The target is an LPD29 domain-containing protein from Erwinia typographi.

Target sequence: MHMHNPYESRPAADNKDADVTVYRAETDYLKAAPEYKHLSQEKNGAVQVAVNIRRELKKAFPGFKFSVTTRSCDCVNIKWTDGVTEERVKAITDKYRDSYFDSMQDLAVSCRSRFNEIYGGVGYVFTKREYSGRLKEKANVIFMQKYGHAFTGKEKTPEMLKRGELWKEGHYFHRNGFAVQTEINKILYQTE

Starting minibinder sequence: DEFELLALFAQVVVARANKEDDYPEKYKEFKKKLKKYGGIDIDDEEFLNSKENFEKVKKLVKR

Structure prediction before any mutation:
């Protein structure tokens, strides 16, 4: 709870009217805000969320294709190949979540925002970025440029890397077997 | 009072979005009250475009 300025003399009963005034102003602002002008205010549960996410991703990442689907009244799935990173997508889509999982209580906790009341909210937004053979090859090249010196002999050949067989020689990598595929997956996650 | 400032901010943004004829007068009133109650002197309409500025005014009126 935020403390009031001690020089401000207000009766306690006025705080309820002030909260209603703030609530209405926030709602009116969000409905008319230019940054959300392209979003739908038509209430339709997860379908509304899916529509709005598709519009946001099209605006933010023109030329990239995203599959945005609902699986239930409370879940939206976002799938794409290569393109932008999951981190950049989540930076746009996380605000549509209206709950989170509290691991200490082992249950979902509601956090529905004023934005969710207008533009929609769902409990779960899942992202799945798939990697083409092209991007996997790019990640393999980056891996060999960065870590190729840690391997010897023929185990560095393009054929071993393409077949995913370098894990057999993983004990040279980071001493005592840091997994090659784990490092390649980190590269893929950060690579556009 | 100071809560009228936040309501006026929202009304000005709504008036601009709806292209209302009284938008210039509402904007002038908002500028005047923002200076009087918030001590902020603004010259352009870009102030209205940012949720950060809306949150700033909200903090001013709630102190």
């Amino acid at each position: 709870m935020h403390m009031h300025n001690p020089y401000e003399s207000r009766p306690a009963a006025d705080n309820k009217d002030a909260d209603v005034t703030v609530y209405r102003a926030e709602t009116d602002y969000l409905k008319a805000a230019p940054e959300y002008k392209h979003l739908s205010q038509e209430k339709n549960g997860a379908v509304q969320v899916a529509v709005n996410i598709r519009r946001e991703l099209k605006k933010a990442f023109p030329g990239f294709k995203f599959s945005v689907t609902t699986r239930s009244c409370d879940c939206v799935n976002i799938k794409w190949t290569d393109g932008v990173t999951e981190e950049r997508v989540k930076a746009i889509t996380d605000k549509y979540r209206d709950s989170y999982f509290d691991s200490m209580q082992d249950l979902a906790v509601s956090c529905r925002s004023r934005f969710n009341e207008i533009y929609g909210g769902v409990g779960y937004v899942f992202t799945k970025r798939e990697y083409s053979g092209r991007l996997k090859e790019k990640a393999n090249v980056i891996f060999m440029q960065k870590y190729g010196h840690a391997f010897t002999g023929k185990e560095k050949t393009p054929e071993m890397l393409k077949r995913g067989e370098l894990w057999k020689e993983g004990h040279y990598f980071h001493r005592n077997g840091f997994a090659v595929q784990t490092e390649i997956n980190k590269i893929l996650y950060q690579t556009e | 009072d100071e809560f009228e400032l936040l309501a006026l901010f929202a009304q000005v943004v709504v008036a601009r979005a709806n292209k209302e004829d009284d938008y210039p007068e509402k904007y002038k009133e908002f500028k005047k009250k923002l200076k009087k109650y918030g001590g902020i002197d603004i010259d352009d309409e870009e102030f209205l475009n940012s949720k950060e500025n809306f949150e700033k005014v909200k903090k001013l009126v709630k102190r």

Every structure and binding effect described here is computed, and none has been measured.

What happens with the binder replacements A10Q and L48A? In the starting design, our initial template, A10 on helix 1 rests against target A25 and Y29, while L48 on helix 3 only grazes Y29.

Prediction: Predicted affinity is much lower, and the candidate has no reliable bound position. Glutamine is probably too large for alanine's space, though the loss of leucine may contribute.

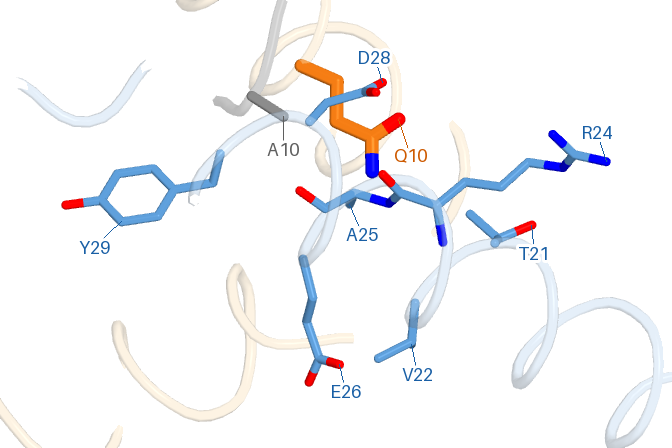
A10Q is overlaid on the template's pose, with the old side chain gray, the new one orange, and target residues, including A25 and Y29, blue. These views use one predicted model apiece and draw its polar contacts as dashes; the discussion ignores those that don't recur across predictions.

How does A10R fare alongside F54N? Both original residues contact target A25 and Y29, and F54, on helix 4, also meets target E26.

Prediction: This candidate is expected to be a far weaker binder. Its placement is uncertain, plausibly because arginine crowds the target helix while asparagine gives up a broad nonpolar surface.

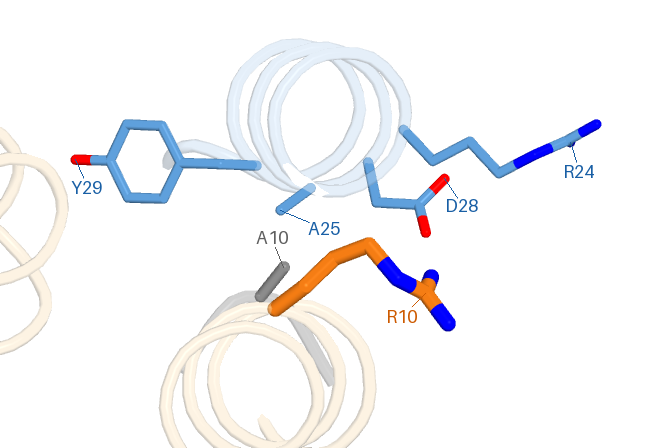
A10R is overlaid on the template's pose near target A25, D28 and Y29.

What about E2Q with R16K, both on helix 1? Binder E2 has no lasting target contact, and R16 just brushes target P34.

Prediction: Predicted affinity is essentially unchanged, so the template stays. Neither new residue steadily touches the target, suggesting that these positions contribute little.

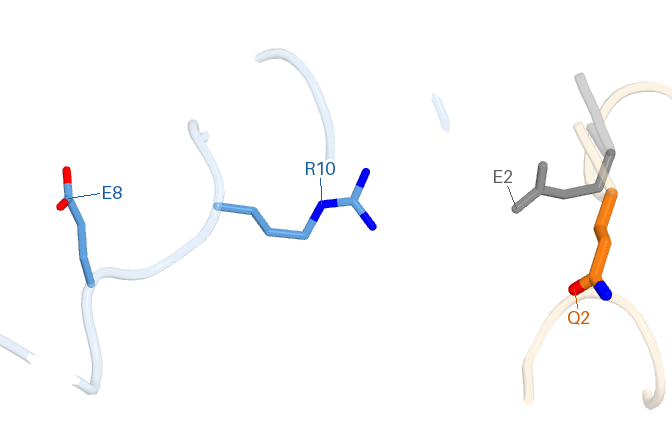
E2Q is shown with target E8 and R10.

What follows from V13E and S50T? Binder V13 lies against target Y29 and A32, and S50, in a loop, forms a backbone hydrogen bond with Y29.

Prediction: A much weaker binder is expected, with no dependable binding geometry. Burying glutamate at a nonpolar contact is likely costly, and branched threonine might distort the loop.

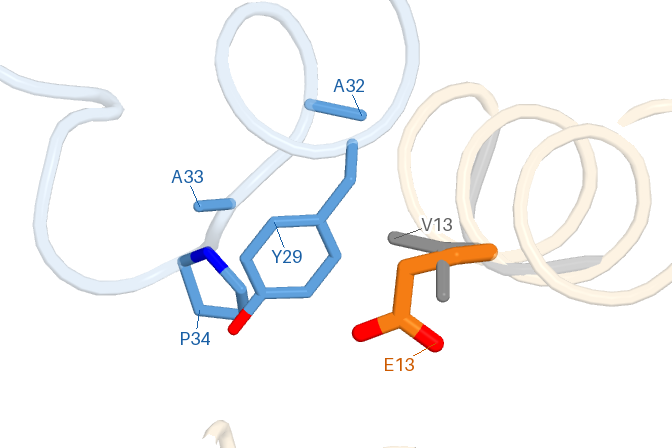
V13E appears beside target Y29, A32 and P34.

Where do L48D and F54W lead? Binder L48 skims target Y29, while F54 covers target A25, E26 and Y29.

Prediction: Predicted affinity is far lower, and no convincing complex emerges. Tryptophan may be too bulky despite remaining aromatic, or aspartate may unsettle helix 3.

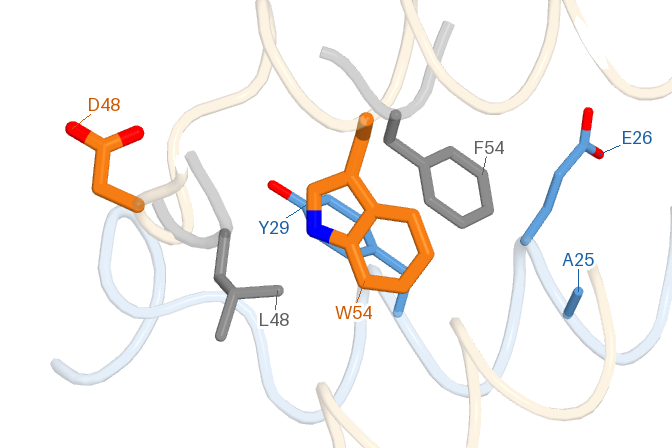
F54W and L48D are superimposed on the template's pose with target A25, E26 and Y29.

How do N49Y and E52K affect binding? Binder N49, on helix 3, leans on target P34, whereas E52, on helix 4, makes no regular target contact.

Prediction: The candidate is expected to be a weaker binder. Its placement is too uncertain for contacts to explain why.

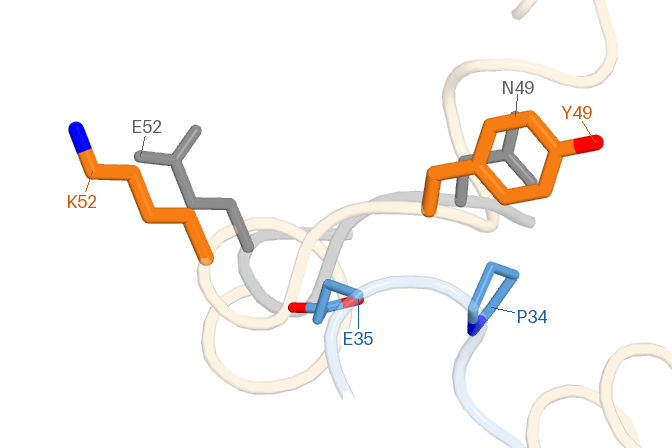
N49Y and E52K are drawn with target P34 and E35.

What do K33L and K51R do together? Binder K33, on helix 2, has no steady partner on the target. K51, on helix 4, lies against target Y29 and shares a backbone hydrogen bond with it.

Prediction: Predicted affinity is higher, and this candidate becomes the template. R51 keeps both Y29 interactions and adds a salt bridge to target E26, a backbone hydrogen bond with E35, and packing against L30 and Y36. Binder F3 also gains contact with target T21. Arginine's reach and broad charged tip offer a likely explanation, although L33, still off the interface, could help indirectly.

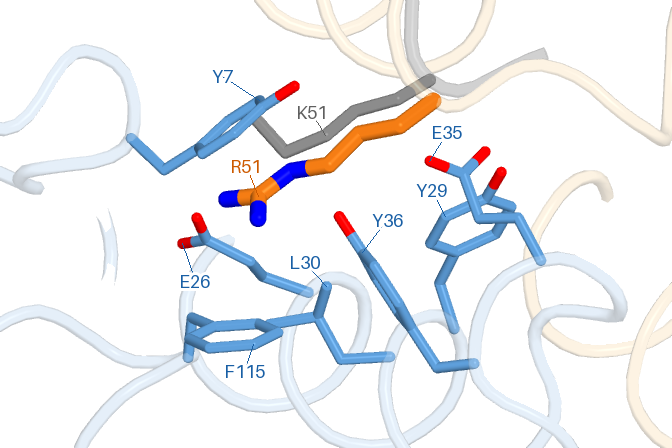
K51R is shown among target E26, Y29, L30, E35 and Y36.

What if helix 3 receives L48K and N49H? In this template both residues lightly touch target Y29 and P34, and N49 also grazes target E35.

Prediction: Expect a much weaker binder. No trustworthy pose is found, and such faint original contacts do not explain the loss. Perhaps these residues shape the neighboring binder loop.

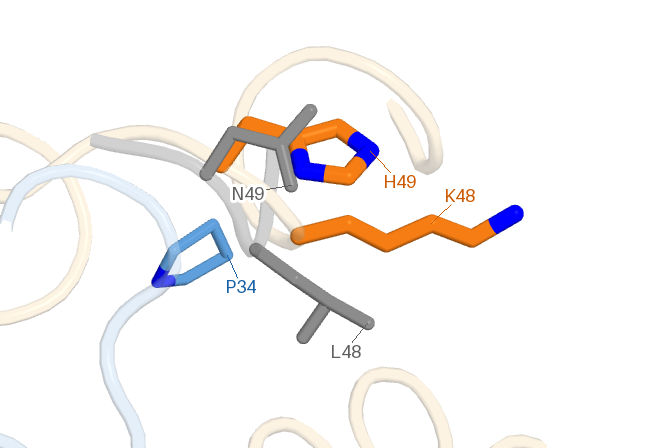
N49H and L48K appear with target P34.

How does a candidate with F9M and A17L compare? On helix 1, F9 now only brushes target Y29, and A17 just reaches target A32.

Prediction: Its predicted affinity is lower. L17 settles against target A32 and binder L48 gains a backbone hydrogen bond with Y29, but M9 holds no steady contact and binder F3 loses target T21. Removing the aromatic ring may cost more than the new contacts return.

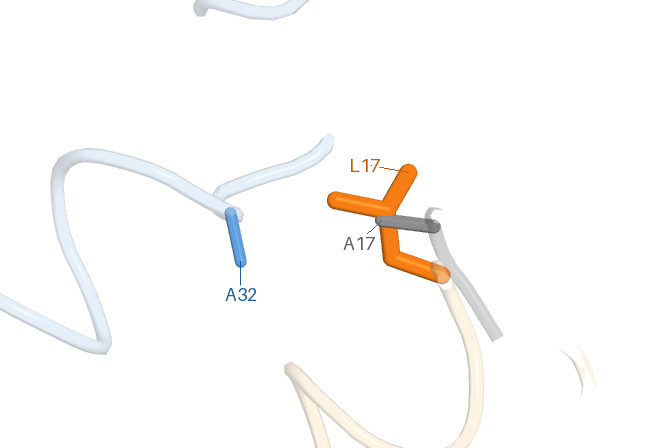
A17L is shown next to target A32.

What comes of S50M with R51D? Both template residues form backbone hydrogen bonds with target Y29, and R51 also engages target E26, L30, E35 and Y36.

Prediction: Affinity is predicted to be far lower, with no well-defined complex. Aspartate probably trades attraction to target E26 for repulsion, and methionine may fit the loop poorly.

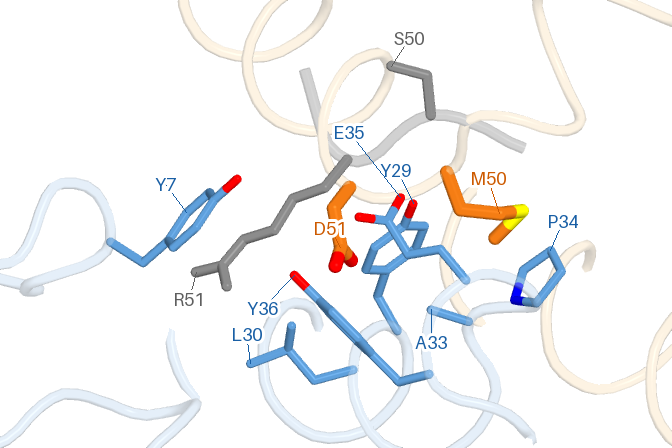
R51D and S50M are laid onto the template's pose near target Y29, L30, E35 and Y36.

What about A17R with R51Y? Binder A17 grazes target A32. R51 has its salt bridge to target E26, backbone bonds with Y29 and E35, and packing against Y29, L30 and Y36.

Prediction: This candidate is expected to be a stronger binder and becomes the template. R17 rests on target A32 and hydrogen-bonds to its backbone. Y51 keeps both backbone bonds, hydrogen-bonds to target E26, and lies against E26, Y29 and L30. Target Y29 also gains packing from binder F9 and a backbone bond with binder L48. Both replacements seem to pair surface coverage with hydrogen bonding, but their contributions cannot be separated.

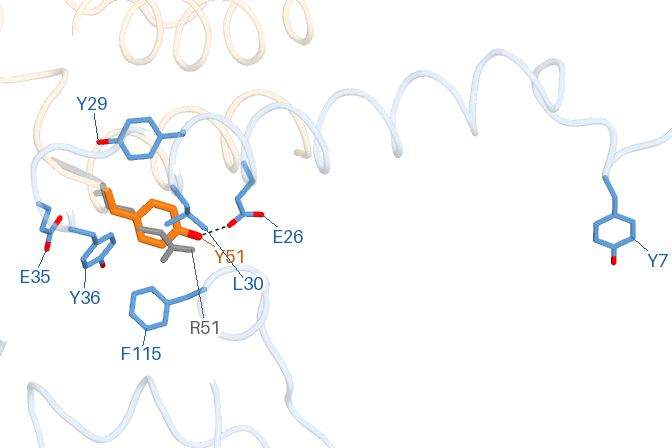
R51Y is drawn among target E26, Y29, L30, E35 and Y36.

How do F9E and Y51K play out? Both binder rings contact target Y29, and Y51 also engages target E26, L30 and E35.

Prediction: Predicted affinity is much lower, and the binding mode is unresolved. The starting design accommodates K51, so suspicion falls on a charge replacing F9's ring, though losing tyrosine may also matter.

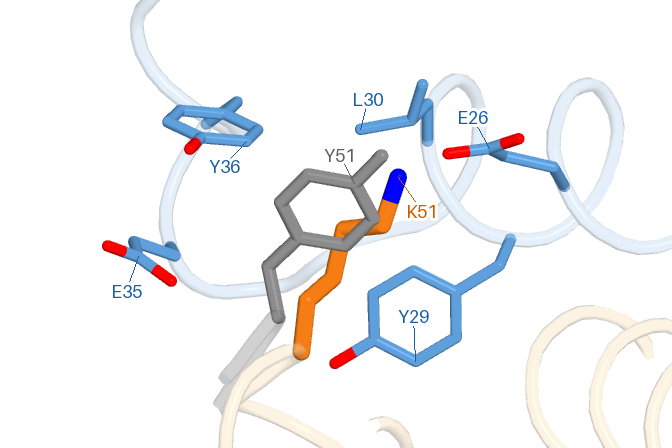
Y51K is overlaid on the template's pose with target E26, Y29 and L30.

What is the effect of S50Y and F54Q? Binder S50 makes its backbone bond with target Y29, and F54 spans target A25, E26 and Y29.

Prediction: The expectation is a far weaker binder, without a credible pose. Glutamine probably cannot replace phenylalanine's flat hydrophobic face, and tyrosine may crowd the loop.

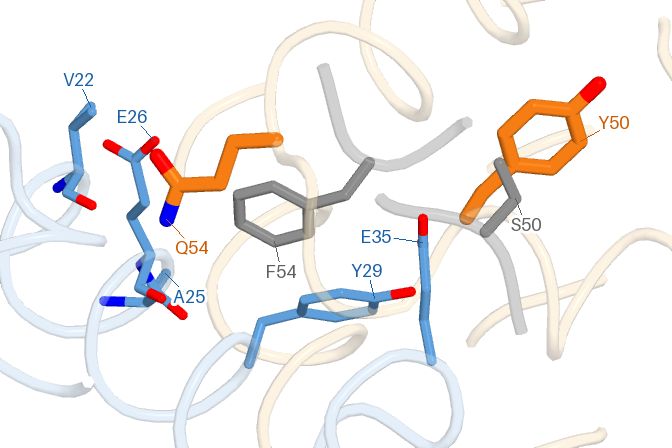
F54Q and S50Y are superimposed on the template's pose near target A25, E26, Y29 and E35.

What if helix 1 carries L6F and A10W? Binder L6 sits against target V22 and A25, and A10 against target A25 and Y29.

Prediction: Computed affinity is far lower, and the candidate cannot be placed reliably. Two larger side chains likely hold the helices apart, however hydrophobic they are.

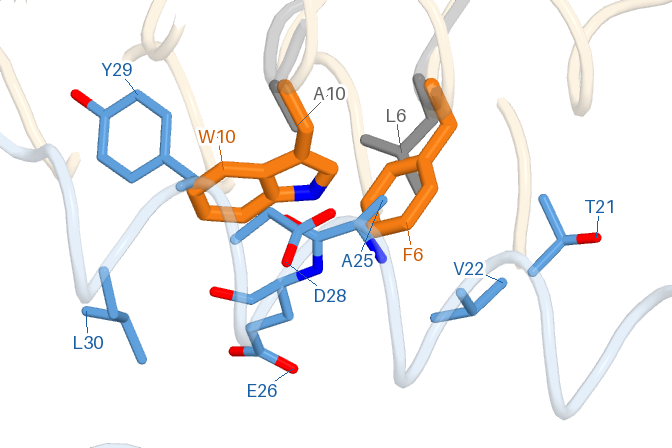
A10W and L6F are laid onto the template's pose beside target V22, A25 and Y29.

How does L6Q fare with Y51F? Binder L6 touches target V22 and A25, while Y51 combines its packing and backbone bonds with a hydrogen bond to target E26.

Prediction: This is expected to be a much weaker binder, with no settled pose. Glutamine makes a hydrophobic contact polar and phenylalanine lacks tyrosine's hydroxyl, so either could be responsible.

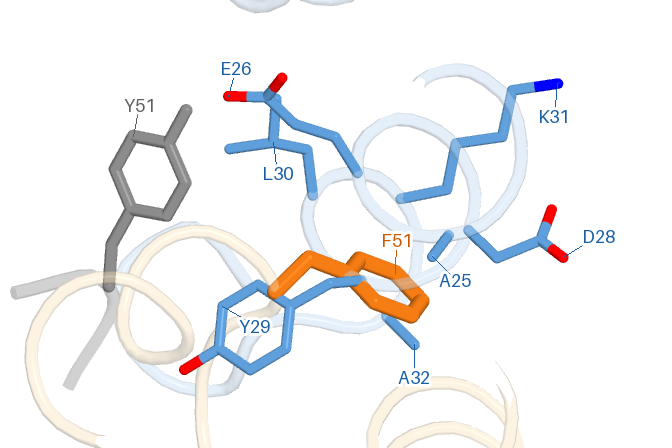
Y51F is overlaid on the template's pose near target E26, Y29 and L30.

What results from R17Y and Y51M? Besides packing against the target, binder R17 hydrogen-bonds to the backbone of target A32, and Y51 to target E26.

Prediction: Predicted affinity is lower, so the template stays. Y17 still touches target A32, and M51 retains packing on target Y29 and L30 and the backbone bond with E35. The hydrogen bonds from these positions to A32, E26 and Y29 disappear. That loss probably outweighs binder K58 gaining packing on target E26 and binder E55 no longer lying near that like charge.

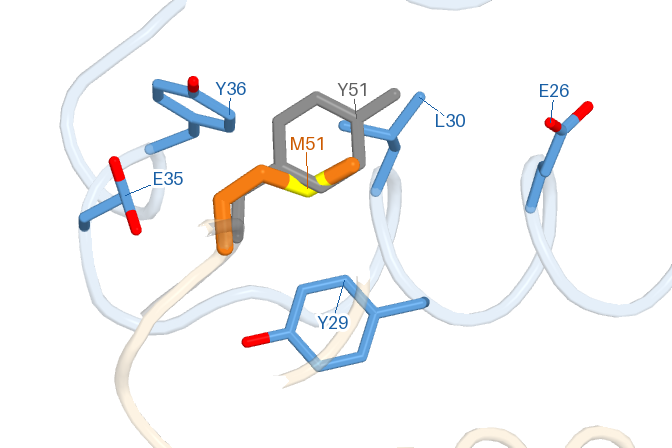
Y51M appears with target E26, Y29, L30 and E35.

The best design overall carries A17R, K33L and K51Y. Its predicted affinity is far higher than the starting design's, and its interface is modelled with confidence.

Final sequence: DEFELLALFAQVVVARRNKEDDYPEKYKEFKKLLKKYGGIDIDDEEFLNSYENFEKVKKLVKR

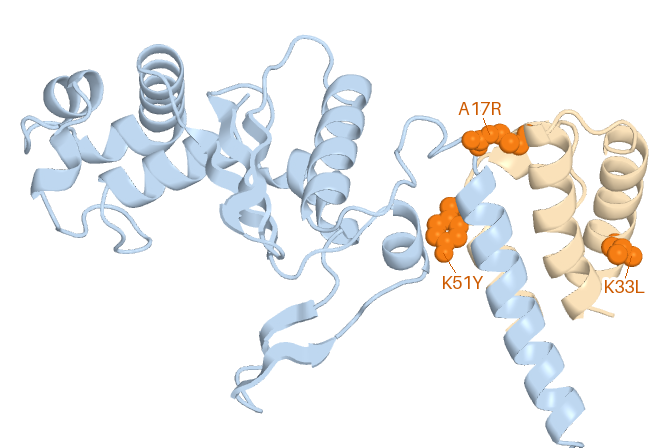
The final complex shows the target in pale blue and the binder in pale orange, with the side chains of A17R, K33L and K51Y as orange spheres.

The predictions favor a closely fitted nonpolar face along the target helix from A18 to A32, centered on Y29. Binder F3, L6, F9, A10, V13, V14 and F54 supply it, with a small residue at 10, leucine at 6 and phenylalanine at 9 and 54.

Around that face, they favor side chains that both pack and make polar bonds: binder R17 at target A32, and binder Y51 and K58 at target E26. Arginine also suits position 51. Binder L48, N49 and S50 appear worth keeping, as L48 and S50 make backbone bonds with target Y29 and N49 meets target P34.

The predictions argue against extra bulk at binder positions 6, 10, 50 and 54, polar or charged residues in the nonpolar face, and charge at 48 or an acid at 51. Because the replacements come in pairs, each of these single-position preferences remains an inference.